The binder covered a surface made of a helical face, a neighboring strand with the loop leading into it, and the N-terminal end of the target, a helix-turn-helix domain protein from Bacillota. The binder was a 119-residue nanobody, numbered here sequentially along its chain.

Target sequence: MTAKEAAGYIGVSYWLLLELVKKRQIPAIHAGRRVLFRRNSLDQWMSNQEANCTLSEEFERGRIRRVQ

Starting nanobody: QVQLQESGGGLVQAGGSLRLSCAASGSVDNIDDMGWYRQAPGKLRELVAAILSDGTTKYADSVKGRFTISRDNAKNTVYLQMNSLKAEDTAVYYCNAVVPDDDGVELYWGQGTQVTVSS

Here is the predicted structure of the unmutated complex.
Amino acid sequence: MTAKEAAGYIGVSYWLLLELVKKRQIPAIHAGRRVLFRRNSLDQWMSNQEANCTLSEEFERGRIRRVQ
Amino acid sequence: QVQLQESGGGLVQAGGSLRLSCAASGSVDNIDDMGWYRQAPGKLRELVAAILSDGTTKYADSVKGRFTISRDNAKNTVYLQMNSLKAEDTAVYYCNAVVPDDDGVELYWGQGTQVTVSS
Repeated sequence: MTAKEAAGYIGVSYWLLLELVKKRQIPAIHAGRRVLFRRNSLDQWMSNQEANCTLSEEFERGRIRRVQ
Repeated sequence: QVQLQESGGGLVQAGGSLRLSCAASGSVDNIDDMGWYRQAPGKLRELVAAILSDGTTKYADSVKGRFTISRDNAKNTVYLQMNSLKAEDTAVYYCNAVVPDDDGVELYWGQGTQVTVSS
């Protein structure tokens, strides 16, 4: 996927995606100067972010809010 | 491919000015964003200033009001005008260029130019 598609997929601006890449804070394949994005790596990264948030009270508040 | 050549670094007294240049060559029509990053000894490389493909500029808070980034598209060159220099600005300054790719991006970095600000 292109970098613009990857940014849209995870819901951040193109600029923010590139800064995250340069800071090594987002999963990407670094092959020399090339930085590659794979959907399944982004899915796993987003799931890990949700799991970290789920270990917090924010996820539980969301569930309570939705279930009555 | 893209090659980046920085110039304009050196030794300057505090309060002084320098102008950095980064000339791009090769496949320059595909360059999206260009910018300047710096790294001081023992620190992580940090954003200084960037100019995006739409002309939007970005600055680190520590340099706002003192540094100005500009781009000359006819020369494929970006400039960083650095005014009111402080000792904390001492670092190696790297030019960066972003080239979009079907499966991501290519990131190009210059070799770096040393800026040293003396008191």

On the helical face, the target's Y14, W15, L18, E19 and K22 met side chains from the binder's CDRs and framework. CDR3 made backbone hydrogen bonds to the target's M1, T2, R33, V35 and F37. All structures and binding changes described here were computed, and none was measured. Each candidate was built on the working design, the best one up to that point.

The first candidate was D33Y, in CDR1, where the aspartate only grazed the target's Y14, W15 and L18. It was evaluated for binding, and the predicted call was favorable. The tyrosine packed against the target's W15 and L18 and hydrogen-bonded to K22, while the binder's D32 gained a salt bridge to K4. An aromatic ring probably suited this hydrophobic patch better than a short, charged side chain. D33Y entered the working design.

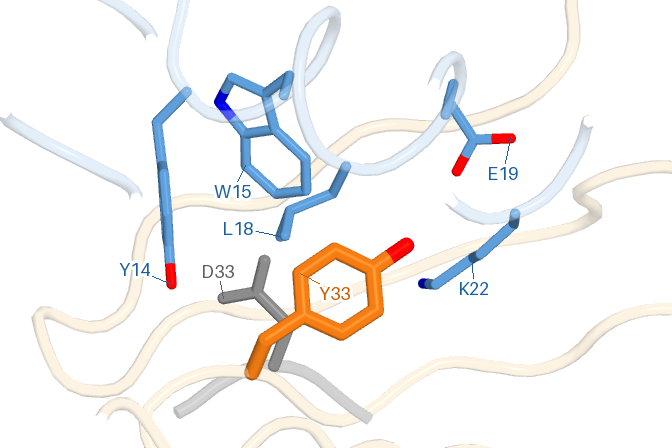
D33Y beside the target's W15, L18 and K22, with the old side chain gray, the new one orange and target residues blue. Here and below, any dashes link polar atoms that lie close in one sampled model; the description keeps to bonds found in a majority of the models.

D32V+A50D+D102Q+D103W replaced an aspartate bonded to the target's K4 and Y14, an alanine against W15, and CDR3 residues whose backbones bonded to T2 and F37. Were the binder to take these on, the expected result would be a large loss of binding. No reliable pose emerged, so the cause could not be traced.

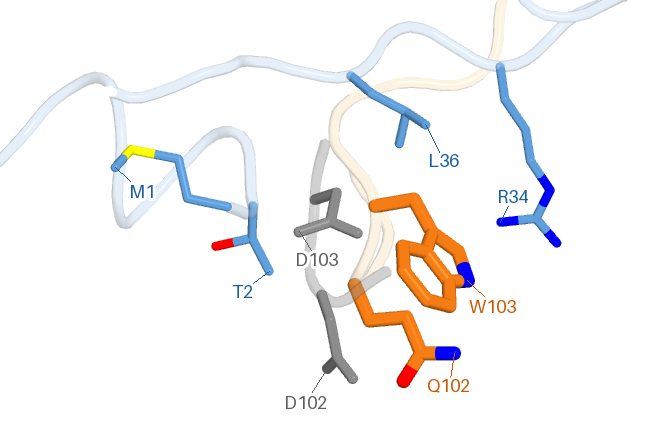
D103W and D102Q with the target's M1, T2, R34 and L36.

G104Y replaced a CDR3 glycine whose backbone bonded to the target's M1. Against the working design, its predicted binding was far inferior. The ring packed on the target's R34 and L36, but the binder's D101 lost its salt bridge to R34 and D103 its backbone bond to F37. Although other contacts formed, this version of the loop may have accommodated the ring poorly.

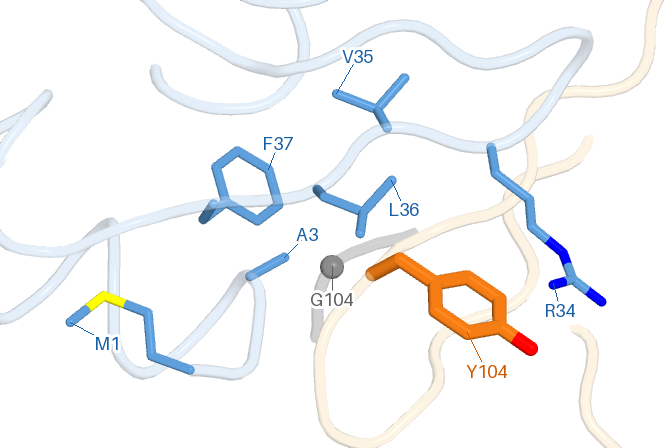
G104Y with the target's M1, R34, V35 and L36.

Y33H+L52I+K58G+L107G changed three residues lying against the target's W15, along with a leucine that packed on K22 and V35. The predicted call was strongly unfavorable. The complex could not be modelled with confidence, though stripping side chains from both the helical face and the strand was a plausible cause.

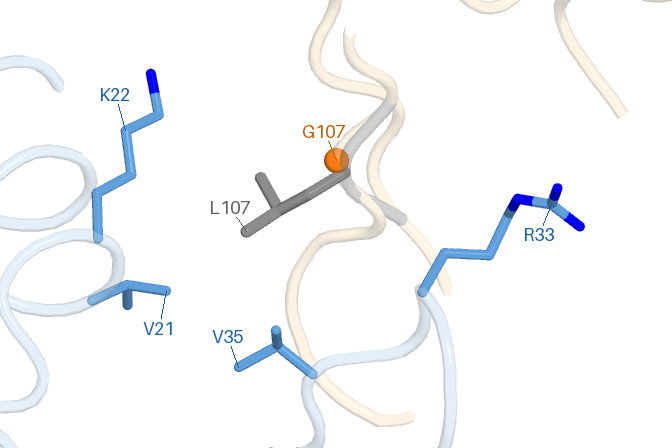
L107G, laid onto the earlier design's pose, with the target's V21, K22, R33 and V35.

Y33F+A50G+D103S removed the hydroxyl that bonded to the target's K22, a methyl group against W15, and the charge of a residue whose backbone bonded to F37. Binding was predicted to stay about the same. Phenylalanine still packed on the target's W15 and L18, serine kept the backbone bond, and glycine hardly reached W15. This suggested that the ring at position 33 mattered more than its hydroxyl. The working design stayed as it was.

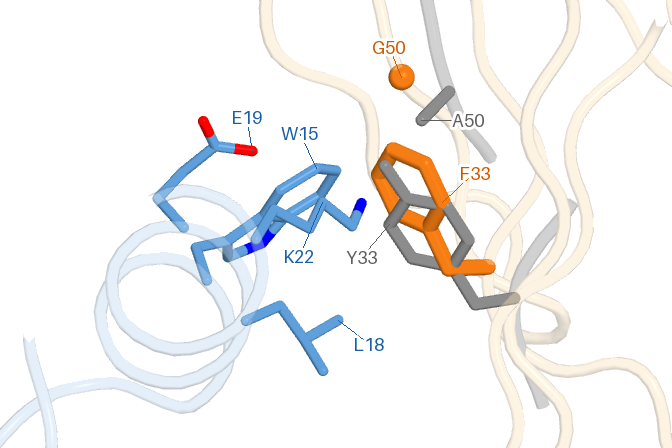
Y33F and A50G with the target's W15, L18, E19 and K22.

I51W+G104W+V105Q+L107E altered an isoleucine at the fringe of the target's W15, the glycine bonded to M1, and two hydrophobic residues on V35. Beside the working design, this variant was far inferior in predicted binding. Tryptophan 51 found no lasting contact, tryptophan 104 lay across the target's R34, V35 and L36, and the glutamine packed on A3 and V35. The glutamate formed a salt bridge to the target's K22, but the binder's Y33 and Y37 lost their hydrogen bonds to that lysine, possibly a poor exchange.

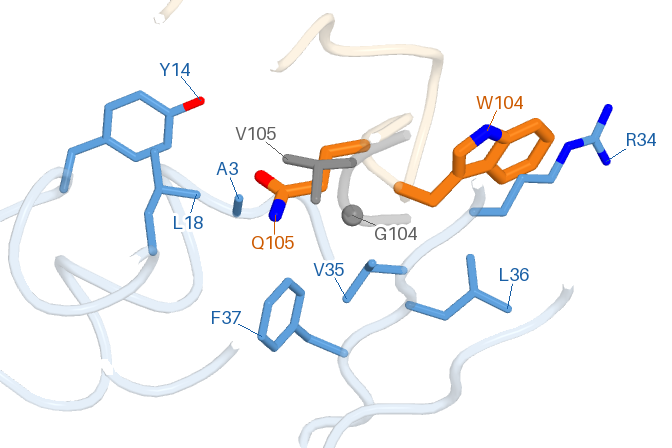
V105Q and G104W with the target's A3, R34, V35 and L36.

Y33I+L52D+D102E+L107V changed two residues covering the target's W15, the aspartate whose backbone bonded to T2, and the leucine on K22 and V35. The computed verdict was strongly unfavorable. The backbone bonds survived, but isoleucine lost the target's L18 and K22, aspartate lost Y14, and valine no longer packed on K22 or V35. Thinner hydrophobic coverage was a likely explanation, though no replacement was isolated.

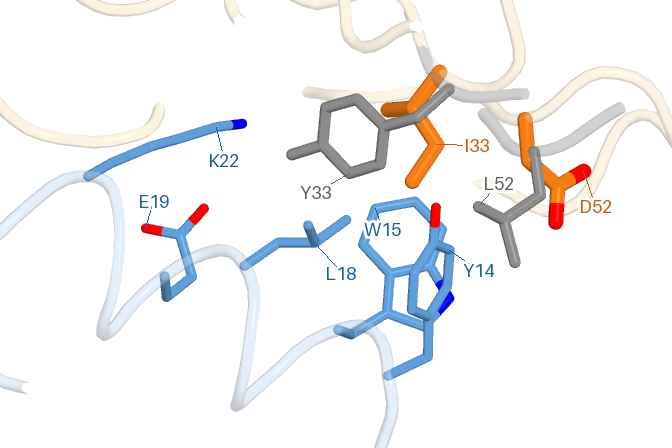
Y33I and L52D with the target's Y14, W15, L18 and K22.

Y33S+I51V+E106L replaced the tyrosine on the helical face, the isoleucine near the target's W15, and a glutamate lying against R34. With these replacements, a large loss of binding was expected. Serine only brushed the target's L18, valine had no stable partner, and leucine still packed on R34. The pose shifted and the binder's D32 lost its salt bridge to K4, perhaps because the ring had helped seat CDR1.

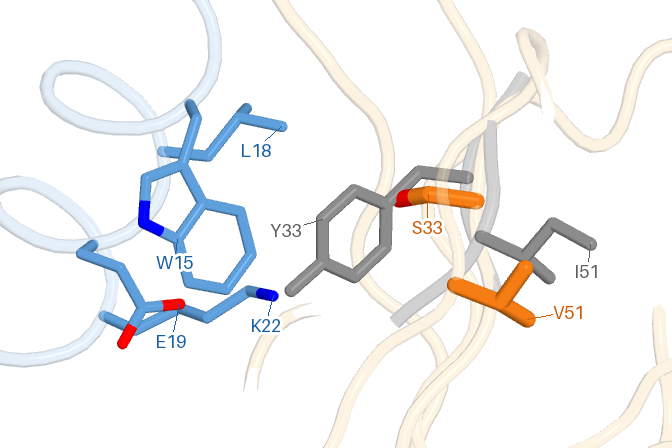
Y33S and I51V with the target's W15, L18, E19 and K22.

L107F enlarged the CDR3 leucine that packed on the target's K22 and V35 and bonded through its backbone to R33. Its modelled binding fell far below that of the working design. Phenylalanine kept those contacts and added the target's L18 and V21, but the binder's L52 came away from Y14 and W15, and V105 stopped packing on V35. In this background, the ring may have filled its site at the expense of packing elsewhere.

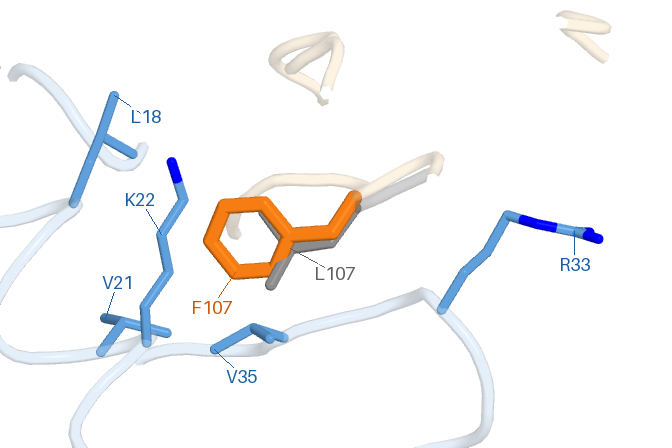
L107F with the target's L18, V21, K22, R33 and V35.

Y33A+L52A+N96L+D103E changed two side chains on the target's W15, an asparagine hydrogen-bonded to K22, and the aspartate whose backbone bonded to F37. The predicted call was strongly unfavorable. No trustworthy pose was obtained, although the alanines would have left much less to cover the tryptophan.

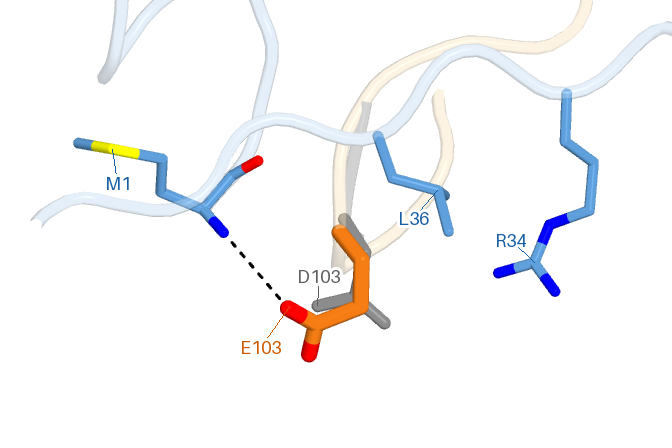
D103E with the target's M1, R34 and L36.

P100E+D102E+V105D changed a CDR3 proline without a steady partner, the aspartate whose backbone bonded to the target's T2, and the valine on V35. Were the binder to adopt them, the predicted result would be an improvement in binding. The binder's E100 hydrogen-bonded to the target's T2, while E102 only skimmed it. The new D105 kept the backbone bond to V35, packed on T2 and A3, and hydrogen-bonded to the A3 backbone. Carboxylates often suit the free backbone NH groups at the start of a helix, which may explain the gain, though the credit belonged to the set. All three joined the working design.

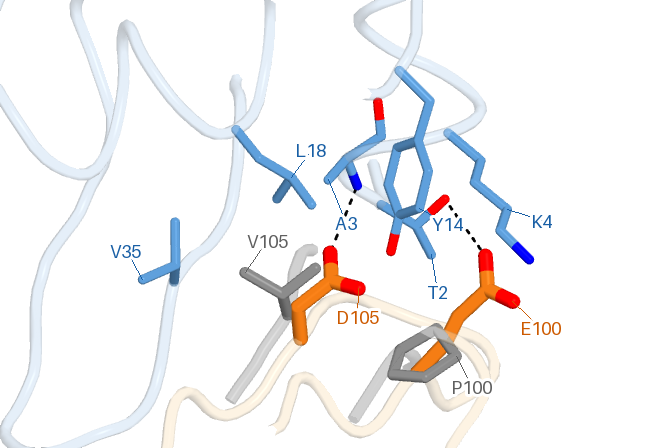
V105D and P100E with the target's T2, A3, K4 and V35.

T56S removed a methyl group from a CDR2 threonine that now packed on the target's W15. In predicted binding, the variant was indistinguishable from the working design. Serine made only faint contact with the tryptophan, so this packing probably contributed little. The threonine was retained.

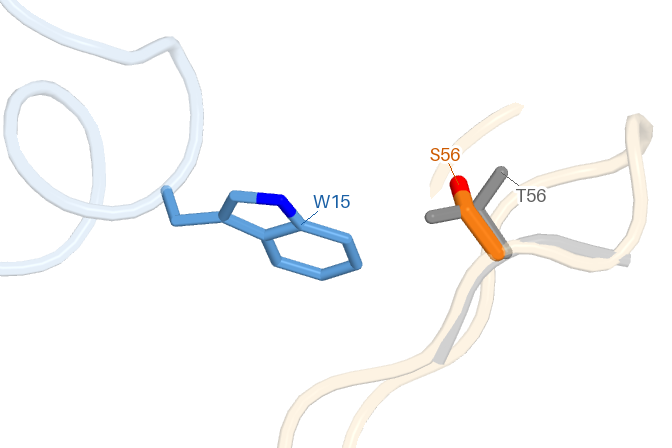
T56S with the target's W15.

Y33R+E100D+D101N+D105E altered the tyrosine on the helical face and the acidic residues engaging the target's T2, R34 and A3, respectively. The computed call was strongly unfavorable. With no dependable pose, the contacts offered no explanation.

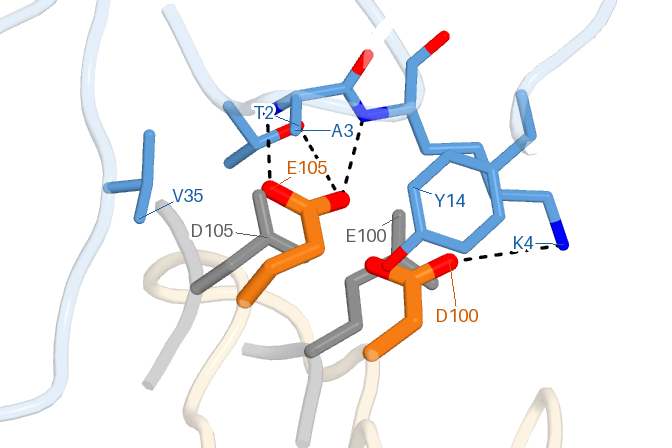
D105E and E100D with the target's T2, A3, K4 and Y14.

L52H+T57S+G104R+Y108F replaced the leucine on the target's Y14 and W15, a threonine near W15, the glycine now loosely beside the strand and N-terminus, and a tyrosine on R33. A large loss of binding was predicted. The pose was again uncertain, and repulsion between the new arginine and the target's R34 was only one possibility.

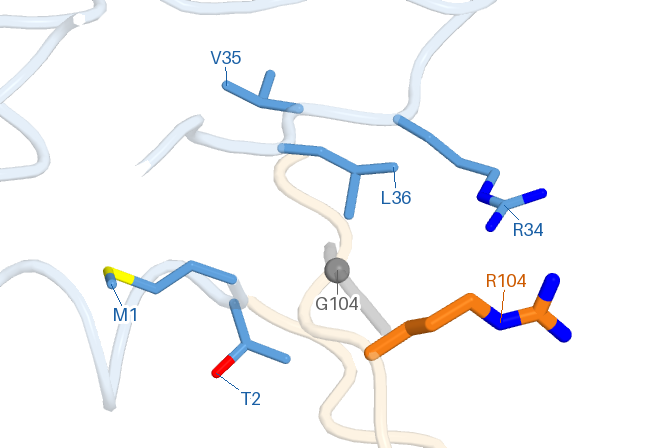
G104R with the target's M1, T2, R34 and L36.

D105E lengthened the aspartate that sat against the target's T2 and A3 and bonded to the backbones of A3 and V35. Compared with the working design, its predicted binding was far inferior. Glutamate kept those bonds and added others to the target's K4 backbone and Y14. However, the binder's D32 lost its salt bridge to K4, and Y33 stopped packing on Y14 and L18. The extra methylene apparently carried the carboxylate far enough to disturb CDR1.

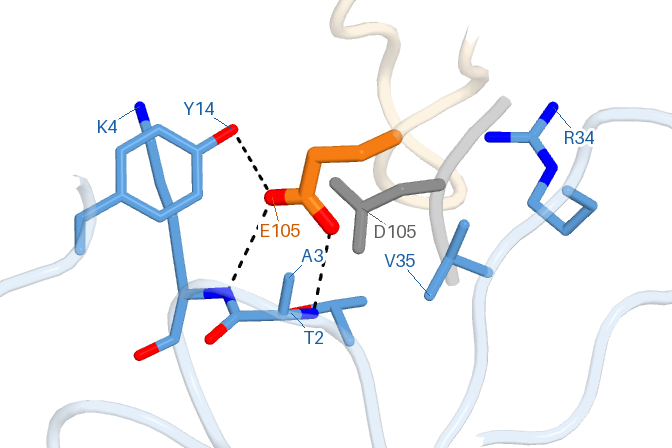
D105E with the target's T2, A3, K4 and Y14.

Y33R+I51Q+E106D+Y108W changed the tyrosine on the helical face, the isoleucine near the target's W15, and two CDR3 residues resting on its R33 and R34. The predicted call was unfavorable. Aspartate formed a salt bridge to R34, tryptophan stayed on the target's R33, and glutamine found no steady partner. The new arginine engaged the target's Y14 and W15 but not L18 or K22, and the binder's Y37 lost its hydrogen bonds to E19 and K22. A looser hold on the helix probably outweighed the salt bridge.

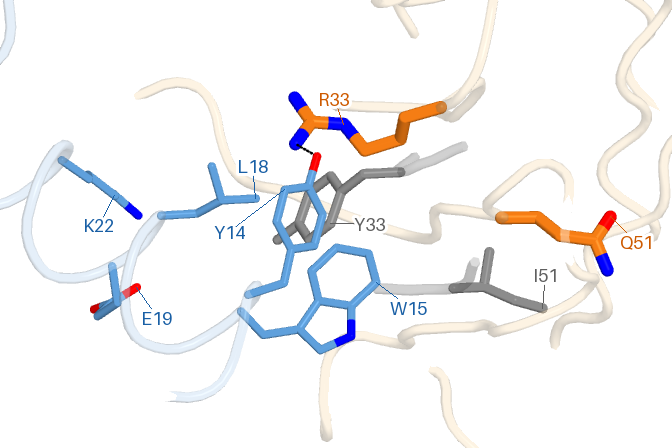
Y33R and I51Q with the target's Y14, W15, E19 and K22.

D32Y+T56P+Y108R replaced the aspartate paired with the target's K4, the threonine on W15, and the tyrosine on R33. Were the binder to take these on, a loss of binding would be expected. Tyrosine packed on the target's K4 and Y14 without the salt bridge, proline scarcely met W15, and arginine placed its positive charge close to the target's R33. Either electrostatic change could have contributed.

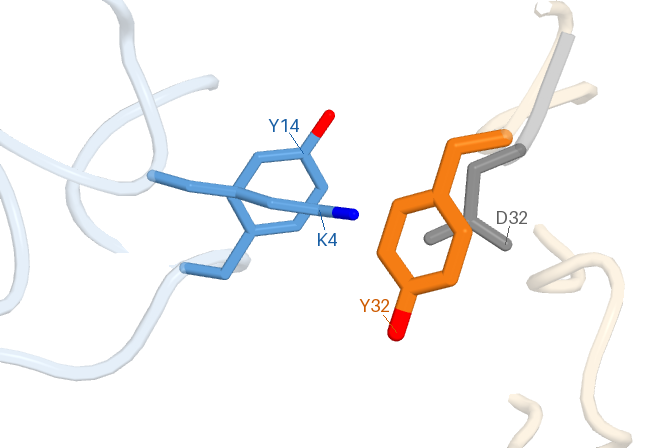
D32Y with the target's K4 and Y14.

V28T+K58Q+G104Y+L107F changed a CDR1 valine with no steady contact, a lysine on the target's W15, the glycine beside the strand, and the leucine on K22 and V35. Set against the working design, its predicted binding was superior. Threonine still had no steady partner, and glutamine stayed on W15. Tyrosine packed on the target's R34 and L36 and hydrogen-bonded to R34, while phenylalanine contacted L18, V21, K22 and V35.

Each of these aromatic replacements had been strongly unfavorable alone in the earlier predictions. This time the binder's L52 kept its packing, and CDR3 already carried E100, E102 and D105. The altered loop or the accompanying replacements may have let the rings fit, but the comparison could not distinguish these explanations. All four were carried forward.

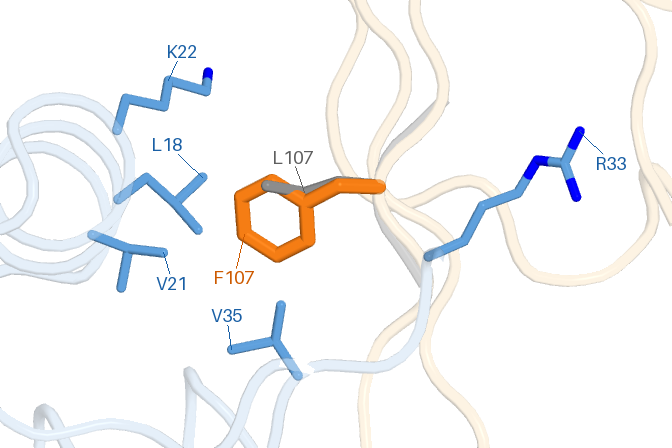
L107F with the target's L18, V21, K22, R33 and V35.

D101E+E102D+D103E swapped acidic residues at the CDR3 tip, where the first two grazed the target's T2 and the third bonded through its backbone to M1. The predicted call was neutral. All three new residues made only slight contact and the M1 bond was lost, suggesting that side-chain length mattered little here. The working design was kept.

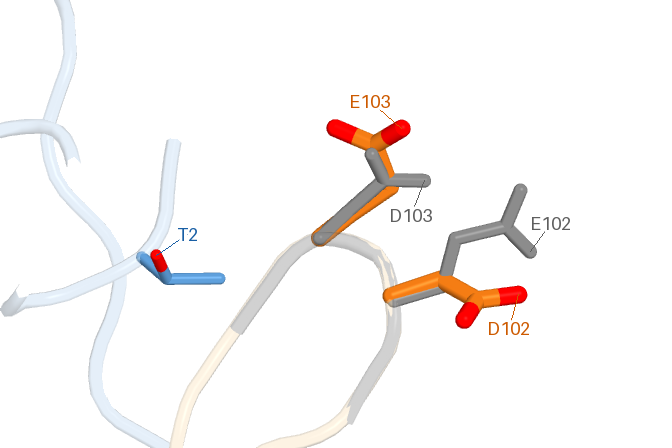
D103E and E102D with the target's T2.

The best design overall therefore carried V28T+D33Y+K58Q+P100E+D102E+G104Y+V105D+L107F. Its predicted binding was far better than that of the starting nanobody, and its interface was modelled with confidence.

Final nanobody: QVQLQESGGGLVQAGGSLRLSCAASGSTDNIDYMGWYRQAPGKLRELVAAILSDGTTQYADSVKGRFTISRDNAKNTVYLQMNSLKAEDTAVYYCNAVVEDEDYDEFYWGQGTQVTVSS

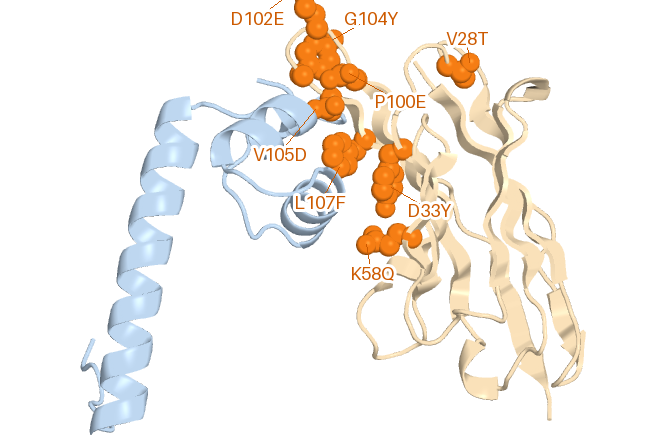
The final complex, with the target pale blue, the binder pale orange and side chains that differ from the start as orange spheres.

On the helical face, the predictions favored an aromatic ring at binder position 33 over the target's W15 and L18, with tyrosine the best supported and phenylalanine apparently tolerated. Every candidate with a small, aliphatic or basic residue or a histidine there fared worse, though always alongside other replacements. The best design also kept L52 on the target's Y14 and W15, D32 paired with K4, and Y37 and N96 hydrogen-bonded to K22.

At the target's N-terminal end, the predictions favored a short carboxylate at binder position 105, introduced together with E100 beside T2. Along the strand, the binder's 105 and 107 held backbone bonds to the target's V35 and R33. Tyrosine at 104 and phenylalanine at 107 were favored only in combination, on the more acidic CDR3 and with V28T+K58Q. Binder positions 56 and 101 to 103 tolerated conservative replacements.

The predictions argued against glutamate at 105 and, less directly, against thinning the cover over the target's W15 or placing positive charge beside its R33 and R34. They also argued against judging a replacement by its own new contacts, since several gained those while the rest of the interface loosened.